Interviewer: A phenylalanine on one helix of the target, an HPP family protein from Alteromonadaceae, sits amid side chains from a 94-residue minibinder.

The target sequence is: MYTATDLMTTELNALSLKASIFDAIQLSKDNNIRNIPVVDDQGHLLGVISQKSLFNKTMHMLALYGTEYSVKLEQETSVKEVLETDYLTAQESTSLDDIIPLFKGNNHGCLPVIDADNKLKGFITSGNFVDFCERLLLNNQLITSPAV

The starting binder is: SLYGLSDAEQQELVRDYLKYLAKFLQNFSPRGRRVSQAKVDAMINDPDFQAFLLAIARRYRAAEASGSDSEDADEADDEADILYDRMARFLYGD

Here is the predicted structure of the unmutated complex.
């Protein structure tokens, strides 16, 4: 039986509430990710930042302040202002059968995996499902391919 | 700032905003998908993109000026979501 631990990414690119929007934009660009978990000093999940929420905040800042101060404003604006808290989560032991409806129920294209203390343990995206399916197909090919 | 600008000055600022937002989307381009400069230039000079961005900007300013921040700001956020989707389809699509 497969669980969240078989799907999830554990090399997490998380931010703290001390981070700025500039930090979030740089992290997203440097790691080519669209969703960033935010945690407290003990690793508890506080929320998620999406590429769309960053875009909307950038648009808002442009509308009010223009382009001349955009980088400075990004550096001075806390990620708290773009933090999304309306999401579903899974636990490490959550079965694949239960993960699928949880993932479909999230509008963010991501599913954080937490432990009983709400500490972030992993993160599931569409890419994780694709990678998992690829691993299953390779294993099936190896099992069902009678080599000489 | 948008305050006190002529129509021509507002159009120039709107083109600058579209350019800035296009660079934002270029920086987040998924899986190395290229965004051609020709598509960026076409978007910046597209009257429909310009008019929509200007309307959103005016709504954000109205929300800030009124002190009544939930309804106008929420509408501007919804419109910004639509702008994001339209720009992404235009720049990343064929």
């Amino acid at each position: 039986m497969y669980t969240a631990t078989d799907l999830m990414t554990t090399e997490l690119n998380a931010l703290s509430l001390k981070a700025s929007i500039f930090d979030a934009i740089q992290l997203s660009k440097d790691n080519n990710i669209r969703n960033i978990p935010v945690v407290d000093d003990q690793g508890h999940l506080l929320g998620v930042i999406s590429q769309k929420s960053l875009f909307n905040k950038t648009m808002h800042m442009l509308a009010l302040y223009g382009t001349e101060y955009s980088v400075k404003l990004e550096q001075e604006t806390s990620v708290k202002e773009v933090l999304e808290t309306d999401y579903l989560t899974a636990q490490e032991s959550t079965s694949l059968d239960d993960i699928i409806p949880l993932f479909k129920g999230n509008n963010h294209g991501c599913l954080p995996v937490i432990d009983a203390d709400n500490k972030l343990k992993g993160f599931i995206t569409s890419g994780n499902f694709v990678d998992f399916c690829e691993r299953l197909l390779l294993n099936n090919q190896l099992i069902t391919s009678p080599a000489v | 700032s948008l305050y006190g600008l002529s129509d021509a000055e507002q159009q120039e600022l709107v083109r600058d905003y579209l350019k800035y937002l296009a660079k934002f989307l270029q920086n987040f381009s998924p899986r190395g998908r290229r965004v051609s400069q020709a598509k960026v230039d076409a978007m910046i000079n597209d009257p429909d993109f310009q008019a929509f961005l200007l309307a959103i900007a005016r709504r954000y300013r109205a929300a800030e000026a009124s002190g009544s921040d939930s309804e106008d700001a929420d509408e501007a956020d919804d419109e910004a979501d639509i702008l994001y989707d339209r720009m992404a389809r235009f720049l990343y699509g064929d």

What surrounds that ring?

Designer: The target's Phe55 meets binder helices 1 and 4, while helix 3 lies against the target's Met59 and Ala63. All structures and outcomes here are computed predictions about the interface, not measurements.

Interviewer: Does changing binder leucine 53 to alanine and aspartate 81 to serine give better affinity?

Designer: Yes, better predicted affinity. Ala53 only grazes the target's Met59, which leucine rested against. Ser81 keeps aspartate's contact with target Lys52 and hydrogen bond to Asn56, and adds a backbone hydrogen bond to Asn56. That may help, but neither edit can be credited alone. Both enter the parent sequence, our best design so far.

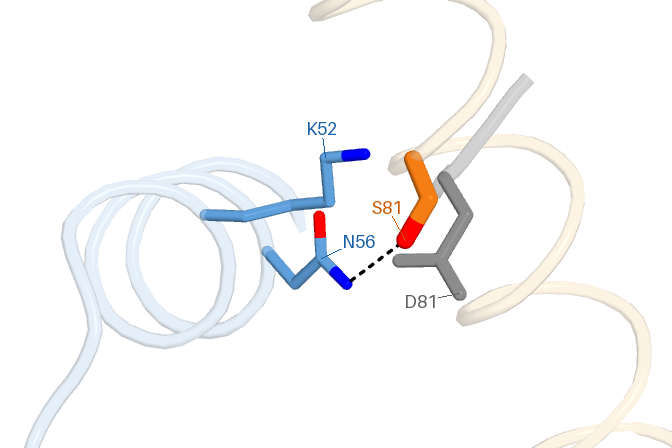
Aspartate 81 to serine beside Lys52 and Asn56, with the old side chain gray, the new one orange and target residues blue. Dashes in these pictures mark polar contacts in a single prediction; only those that persist from model to model count as bonds in the text.

Interviewer: Assess whether alanine 80 to isoleucine, in binder helix 4, damages binding.

Designer: It does; predicted binding suffers greatly. Alanine touches the target's Asn56, and isoleucine also reaches Phe55 and Met59. However, binder Tyr60 loses Met59 and binder Asp77 loses its backbone hydrogen bond to Asn56, suggesting that the extra bulk crowds the interface.

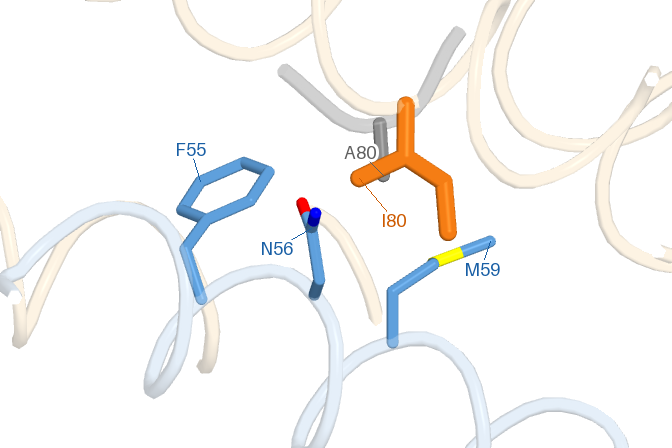
Alanine 80 to isoleucine, with target Phe55, Asn56 and Met59.

Interviewer: True or false: arginine 61 to lysine, in helix 3, changes binding very little.

Designer: True, as modelled. Arginine touches the target's Ala63 and hydrogen-bonds to its backbone, whereas lysine lies against Leu64. That hydrogen bond seems dispensable, and the parent sequence stays.

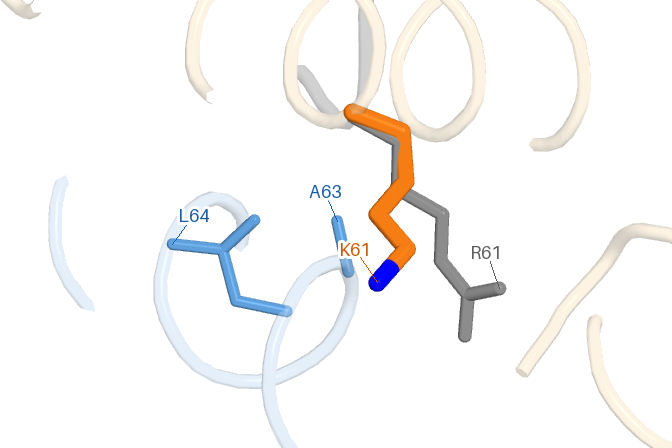
Arginine 61 to lysine, with target Ala63 and Leu64.

Interviewer: Say we put tyrosine 20 to asparagine into helix 1. Gain, loss, or no real change?

Designer: No real change is predicted. Tyrosine touches the target's Thr58, Leu62, Thr67 and Ser70 and hydrogen-bonds to Glu74, while asparagine keeps only Leu62. The contacts don't explain why this costs so little. Tyr20 stays.

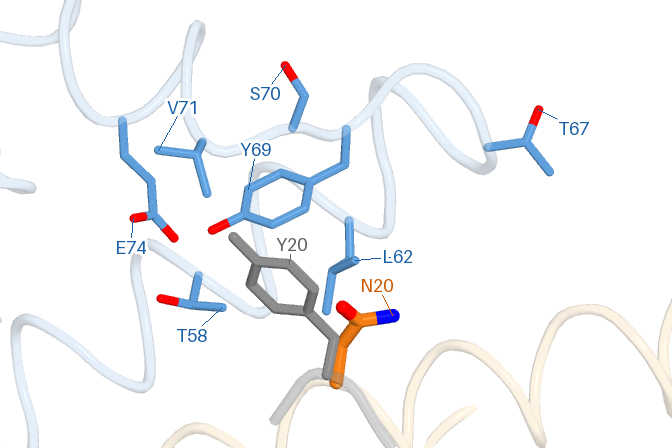
Tyrosine 20 to asparagine, with target residues including Thr58, Leu62 and Glu74.

Interviewer: True or false: the phenylalanine 24 to leucine variant binds less tightly than the parent sequence.

Designer: False; it is predicted to bind more tightly. From helix 1, leucine keeps the target's Ile25 and Phe55 and trades Leu54 for Thr58, while binder Phe28 picks up Leu54. A smaller hydrophobic side chain may fit this patch more comfortably. Leu24 is carried forward.

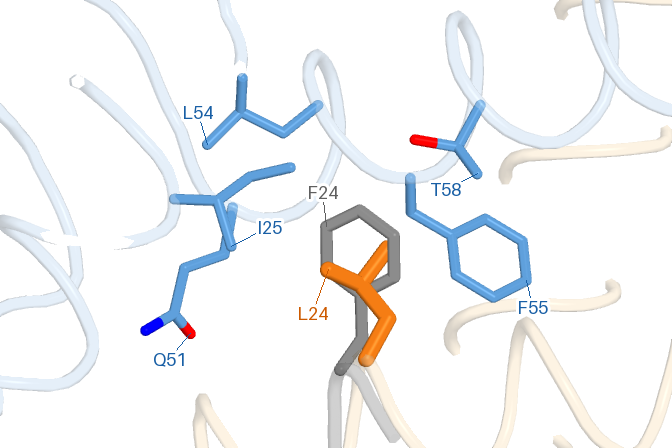
Phenylalanine 24 to leucine, with target Ile25, Leu54, Phe55 and Thr58.

Interviewer: Does tyrosine 60 to proline, in helix 3, give better affinity?

Designer: No, poorer predicted affinity. Tyrosine covers the target's Met59, His60 and Ala63, but proline makes no lasting contact. Binder Ala57 and Arg61 also lose Ala63, perhaps because proline, which lacks a backbone NH, disturbs the helix.

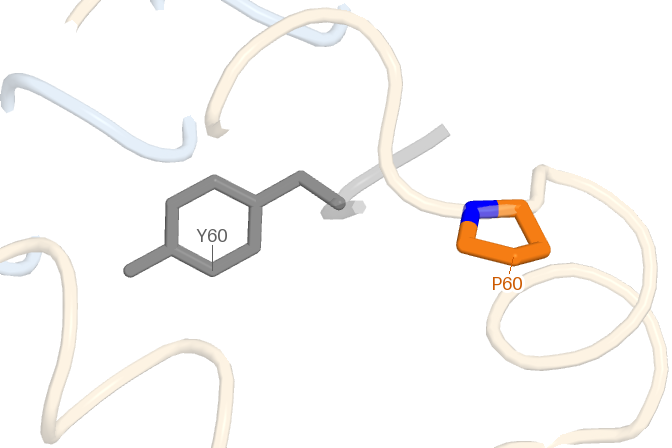
Tyrosine 60 to proline, with the old binder laid onto the new pose and no target residue close enough to draw.

Interviewer: Assess whether aspartate 94 to glutamine, at the binder's C-terminus, damages binding.

Designer: It doesn't; predicted binding improves. Neither residue holds a contact with the target, so any effect is presumably indirect. Binder Phe28 moves from target Ser28, Gln51 and Leu54 to the loop of Asn32, Ile33 and Arg34, though the contacts don't show why. Gln94 joins the parent sequence.

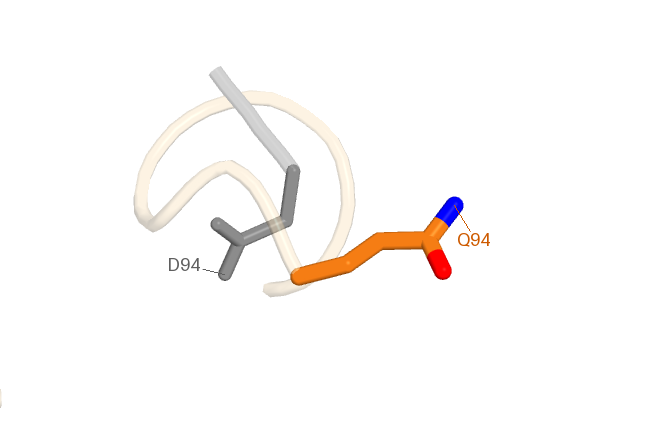
Aspartate 94 to glutamine, with no target residue close enough to draw.

Interviewer: True or false: tyrosine 20 to serine changes binding very little.

Designer: False; modelled binding deteriorates. Serine keeps the target's Leu62 but loses Thr58, Ser70 and the Glu74 hydrogen bond, and binder Phe28 leaves the target loop. Asparagine shed similar contacts harmlessly in an earlier parent sequence, so losing the ring cannot be the whole explanation.

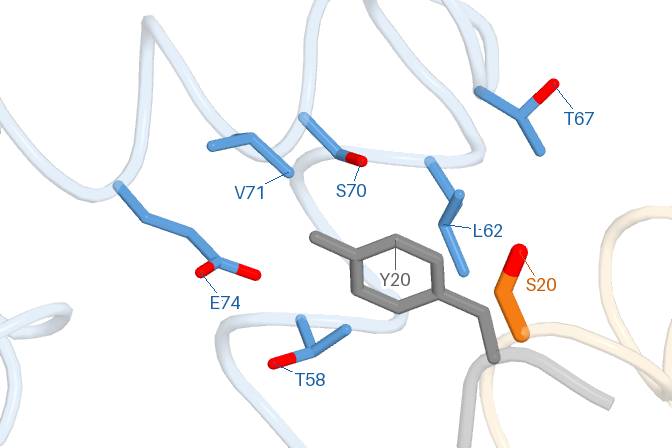
Tyrosine 20 to serine, with target residues including Thr58, Leu62, Ser70 and Glu74.

Interviewer: Say we swap leucine 25 to phenylalanine in helix 1. Gain, loss, or no real change?

Designer: No real change in the prediction. Both side chains lean on the target's Phe55, and binder Tyr92 gains a contact with Gln51. Either large hydrophobic residue seems to serve, and Leu25 remains.

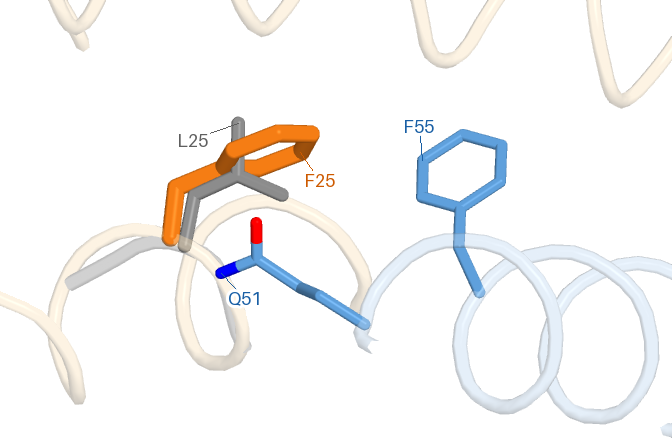
Leucine 25 to phenylalanine, with target Gln51 and Phe55.

Interviewer: True or false: the alanine 80 to glutamate variant binds less tightly than the parent sequence.

Designer: True, far less tightly in the prediction. Glutamate keeps the target's Asn56, reaches Met59 and hydrogen-bonds to the backbone of His60, but binder Tyr60 again loses Met59. Since hydrophobic and charged replacements both fare badly, size is the likely problem.

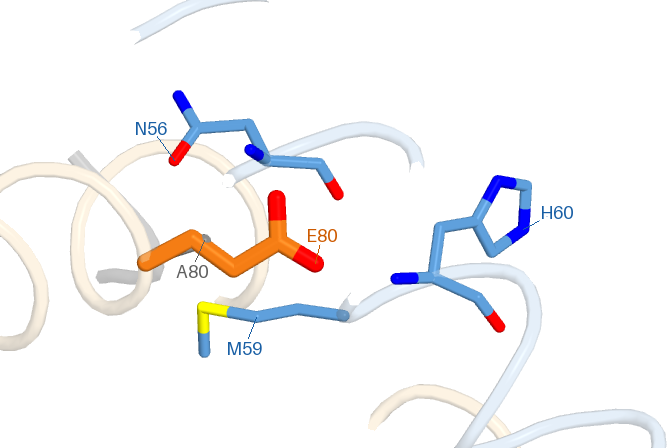
Alanine 80 to glutamate, with target Asn56, Met59 and His60.

Interviewer: Does glutamate 64 to methionine, in helix 3, give better affinity?

Designer: No, poorer computed affinity. Both residues touch the target's Leu64, so the greasier side chain finds no new partner. Binder Phe28 leaves the target loop, but the local contacts don't account for the loss.

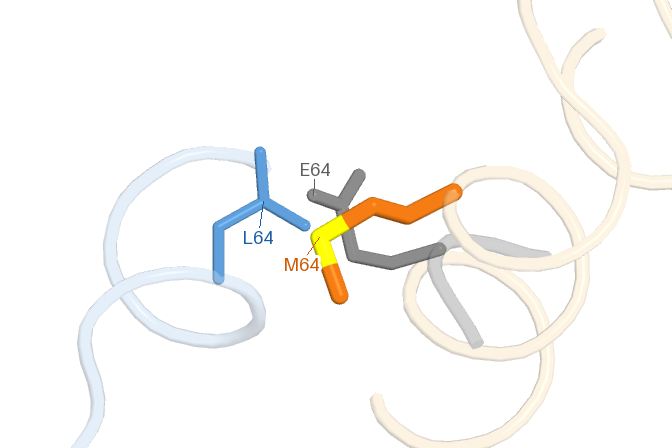
Glutamate 64 to methionine, with target Leu64.

Interviewer: Assess whether tyrosine 60 to glutamine damages binding.

Designer: It does; predicted binding suffers. Glutamine still reaches the target's Met59, His60 and Ala63, though binder Phe28 again leaves the loop. A flexible polar chain probably covers this surface less well than a broad ring does.

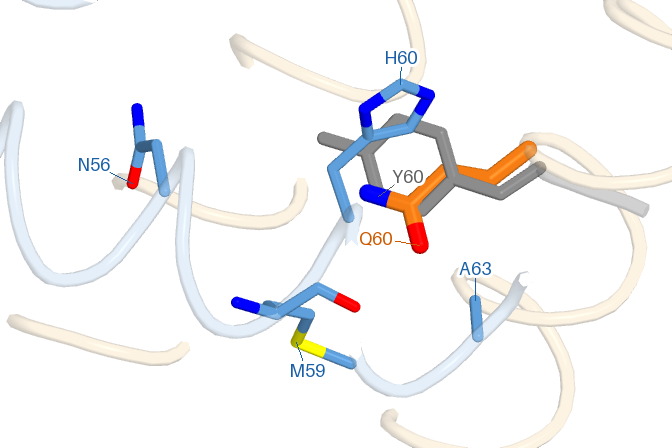
Tyrosine 60 to glutamine, with target Asn56, Met59, His60 and Ala63.

Interviewer: True or false: alanine 53 to tryptophan together with tyrosine 60 to serine changes binding very little.

Designer: False; predicted binding deteriorates sharply. Where alanine grazed the target's Met59, tryptophan spreads across Met59, Leu62 and Ala63. Binder Tyr17 loses Leu62 and Ala63, including its hydrogen bond to the Leu62 backbone. Ser60 hydrogen-bonds to target His60 but gives up tyrosine's packing. Crowding and lost coverage could both contribute.

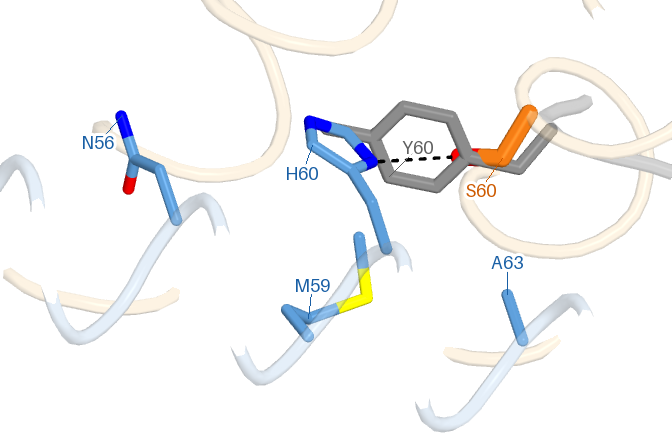
Tyrosine 60 to serine, with target Asn56, Met59, His60 and Ala63.

Interviewer: Say we change asparagine 27 to serine in helix 1. Gain, loss, or no real change?

Designer: A predicted loss. Both residues touch the target's Lys29, so that contact offers no explanation. Neighbouring binder Phe28 slips from the target loop toward Ser28 and Gln51, which may matter.

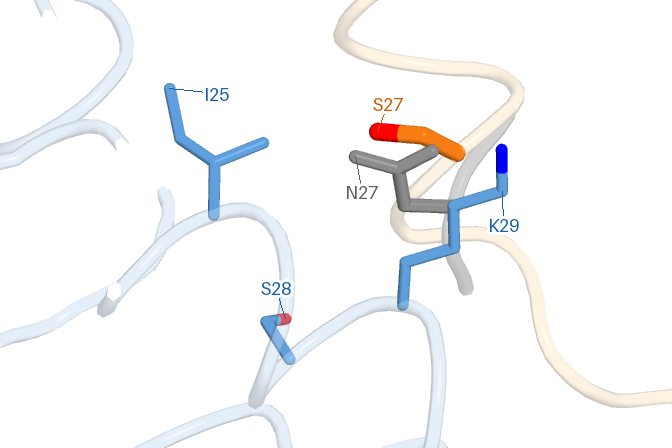
Asparagine 27 to serine, with target Ile25, Ser28 and Lys29.

Interviewer: True or false: the leucine 25 to threonine variant binds less tightly than the parent sequence.

Designer: True, by prediction. Threonine hardly reaches the target's Phe55, and binder Leu21 loses Thr58. With leucine and phenylalanine performing alike, this position appears to need hydrophobic bulk, which a short polar residue lacks.

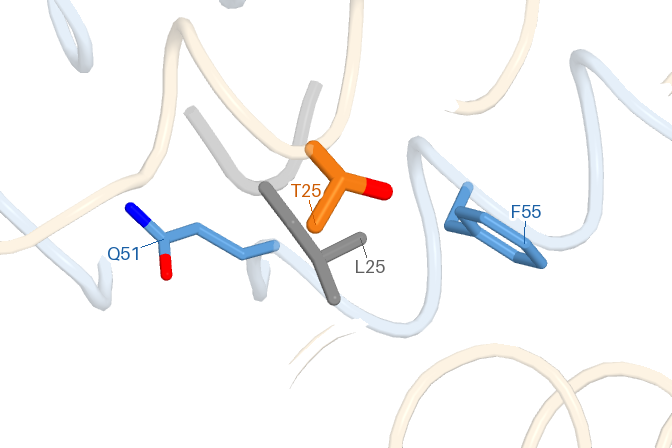
Leucine 25 to threonine, with target Gln51 and Phe55.

Interviewer: Does tyrosine 20 to leucine with leucine 24 to tyrosine give better affinity?

Designer: No, far poorer predicted affinity. Leu20 only brushes the target's Leu62 and loses Thr58, Ser70 and Glu74. Tyr24 keeps target Ile25, Leu54 and Phe55 but lacks the backbone hydrogen bond to Gln51 that leucine makes in this parent sequence. A bulky ring with a hydroxyl may suit that hydrophobic patch poorly, though the edits can't be judged separately.

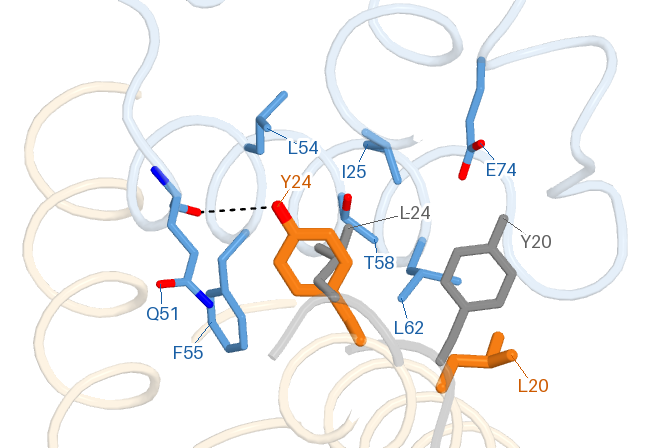
Leucine 24 to tyrosine and tyrosine 20 to leucine, with target residues including Ile25, Phe55, Leu62 and Glu74.

Interviewer: Which design comes out best overall?

Designer: The one combining leucine 53 to alanine, aspartate 81 to serine, phenylalanine 24 to leucine and aspartate 94 to glutamine. It is predicted to bind far better than the start, with a confidently modelled interface.

Its sequence is: SLYGLSDAEQQELVRDYLKYLAKLLQNFSPRGRRVSQAKVDAMINDPDFQAFALAIARRYRAAEASGSDSEDADEADDEASILYDRMARFLYGQ

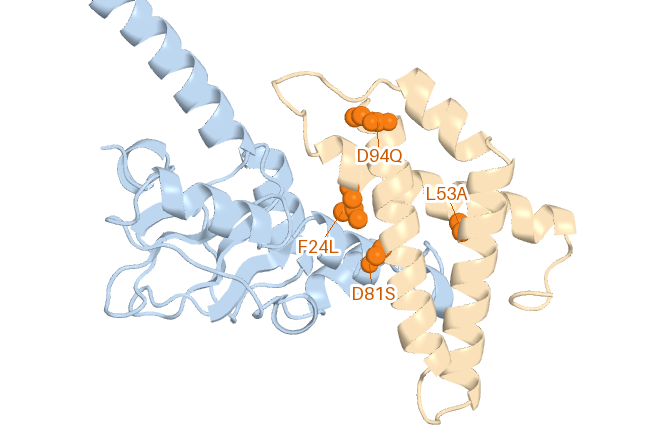
The final complex, with the target pale blue, the binder pale orange and side chains that differ from the start as orange spheres.

Interviewer: So what does this target want from a binder?

Designer: The predictions favor hydrophobic cover around the target's Phe55, Met59 and Leu62. On the binder, that means leucine over phenylalanine at 24, leucine or phenylalanine at 25, tyrosine at 60 and a small alanine at 80. Ala53 and Ser81 are favored as a pair. Gln94, Glu64 and Asn27 are preferred for less clear reasons, while 61 accepts lysine, and 20 tolerates asparagine in one background but not serine in another.

Binder Tyr17, Leu21, Leu83, Tyr84 and Met87 also carry the modelled interface, as do Phe28 against the target loop and Asp85 in a salt bridge with target Lys52, but none is varied here. The predictions argue against bulk at 80, proline or glutamine at 60, threonine at 25, and added contacts that come at a neighbour's expense.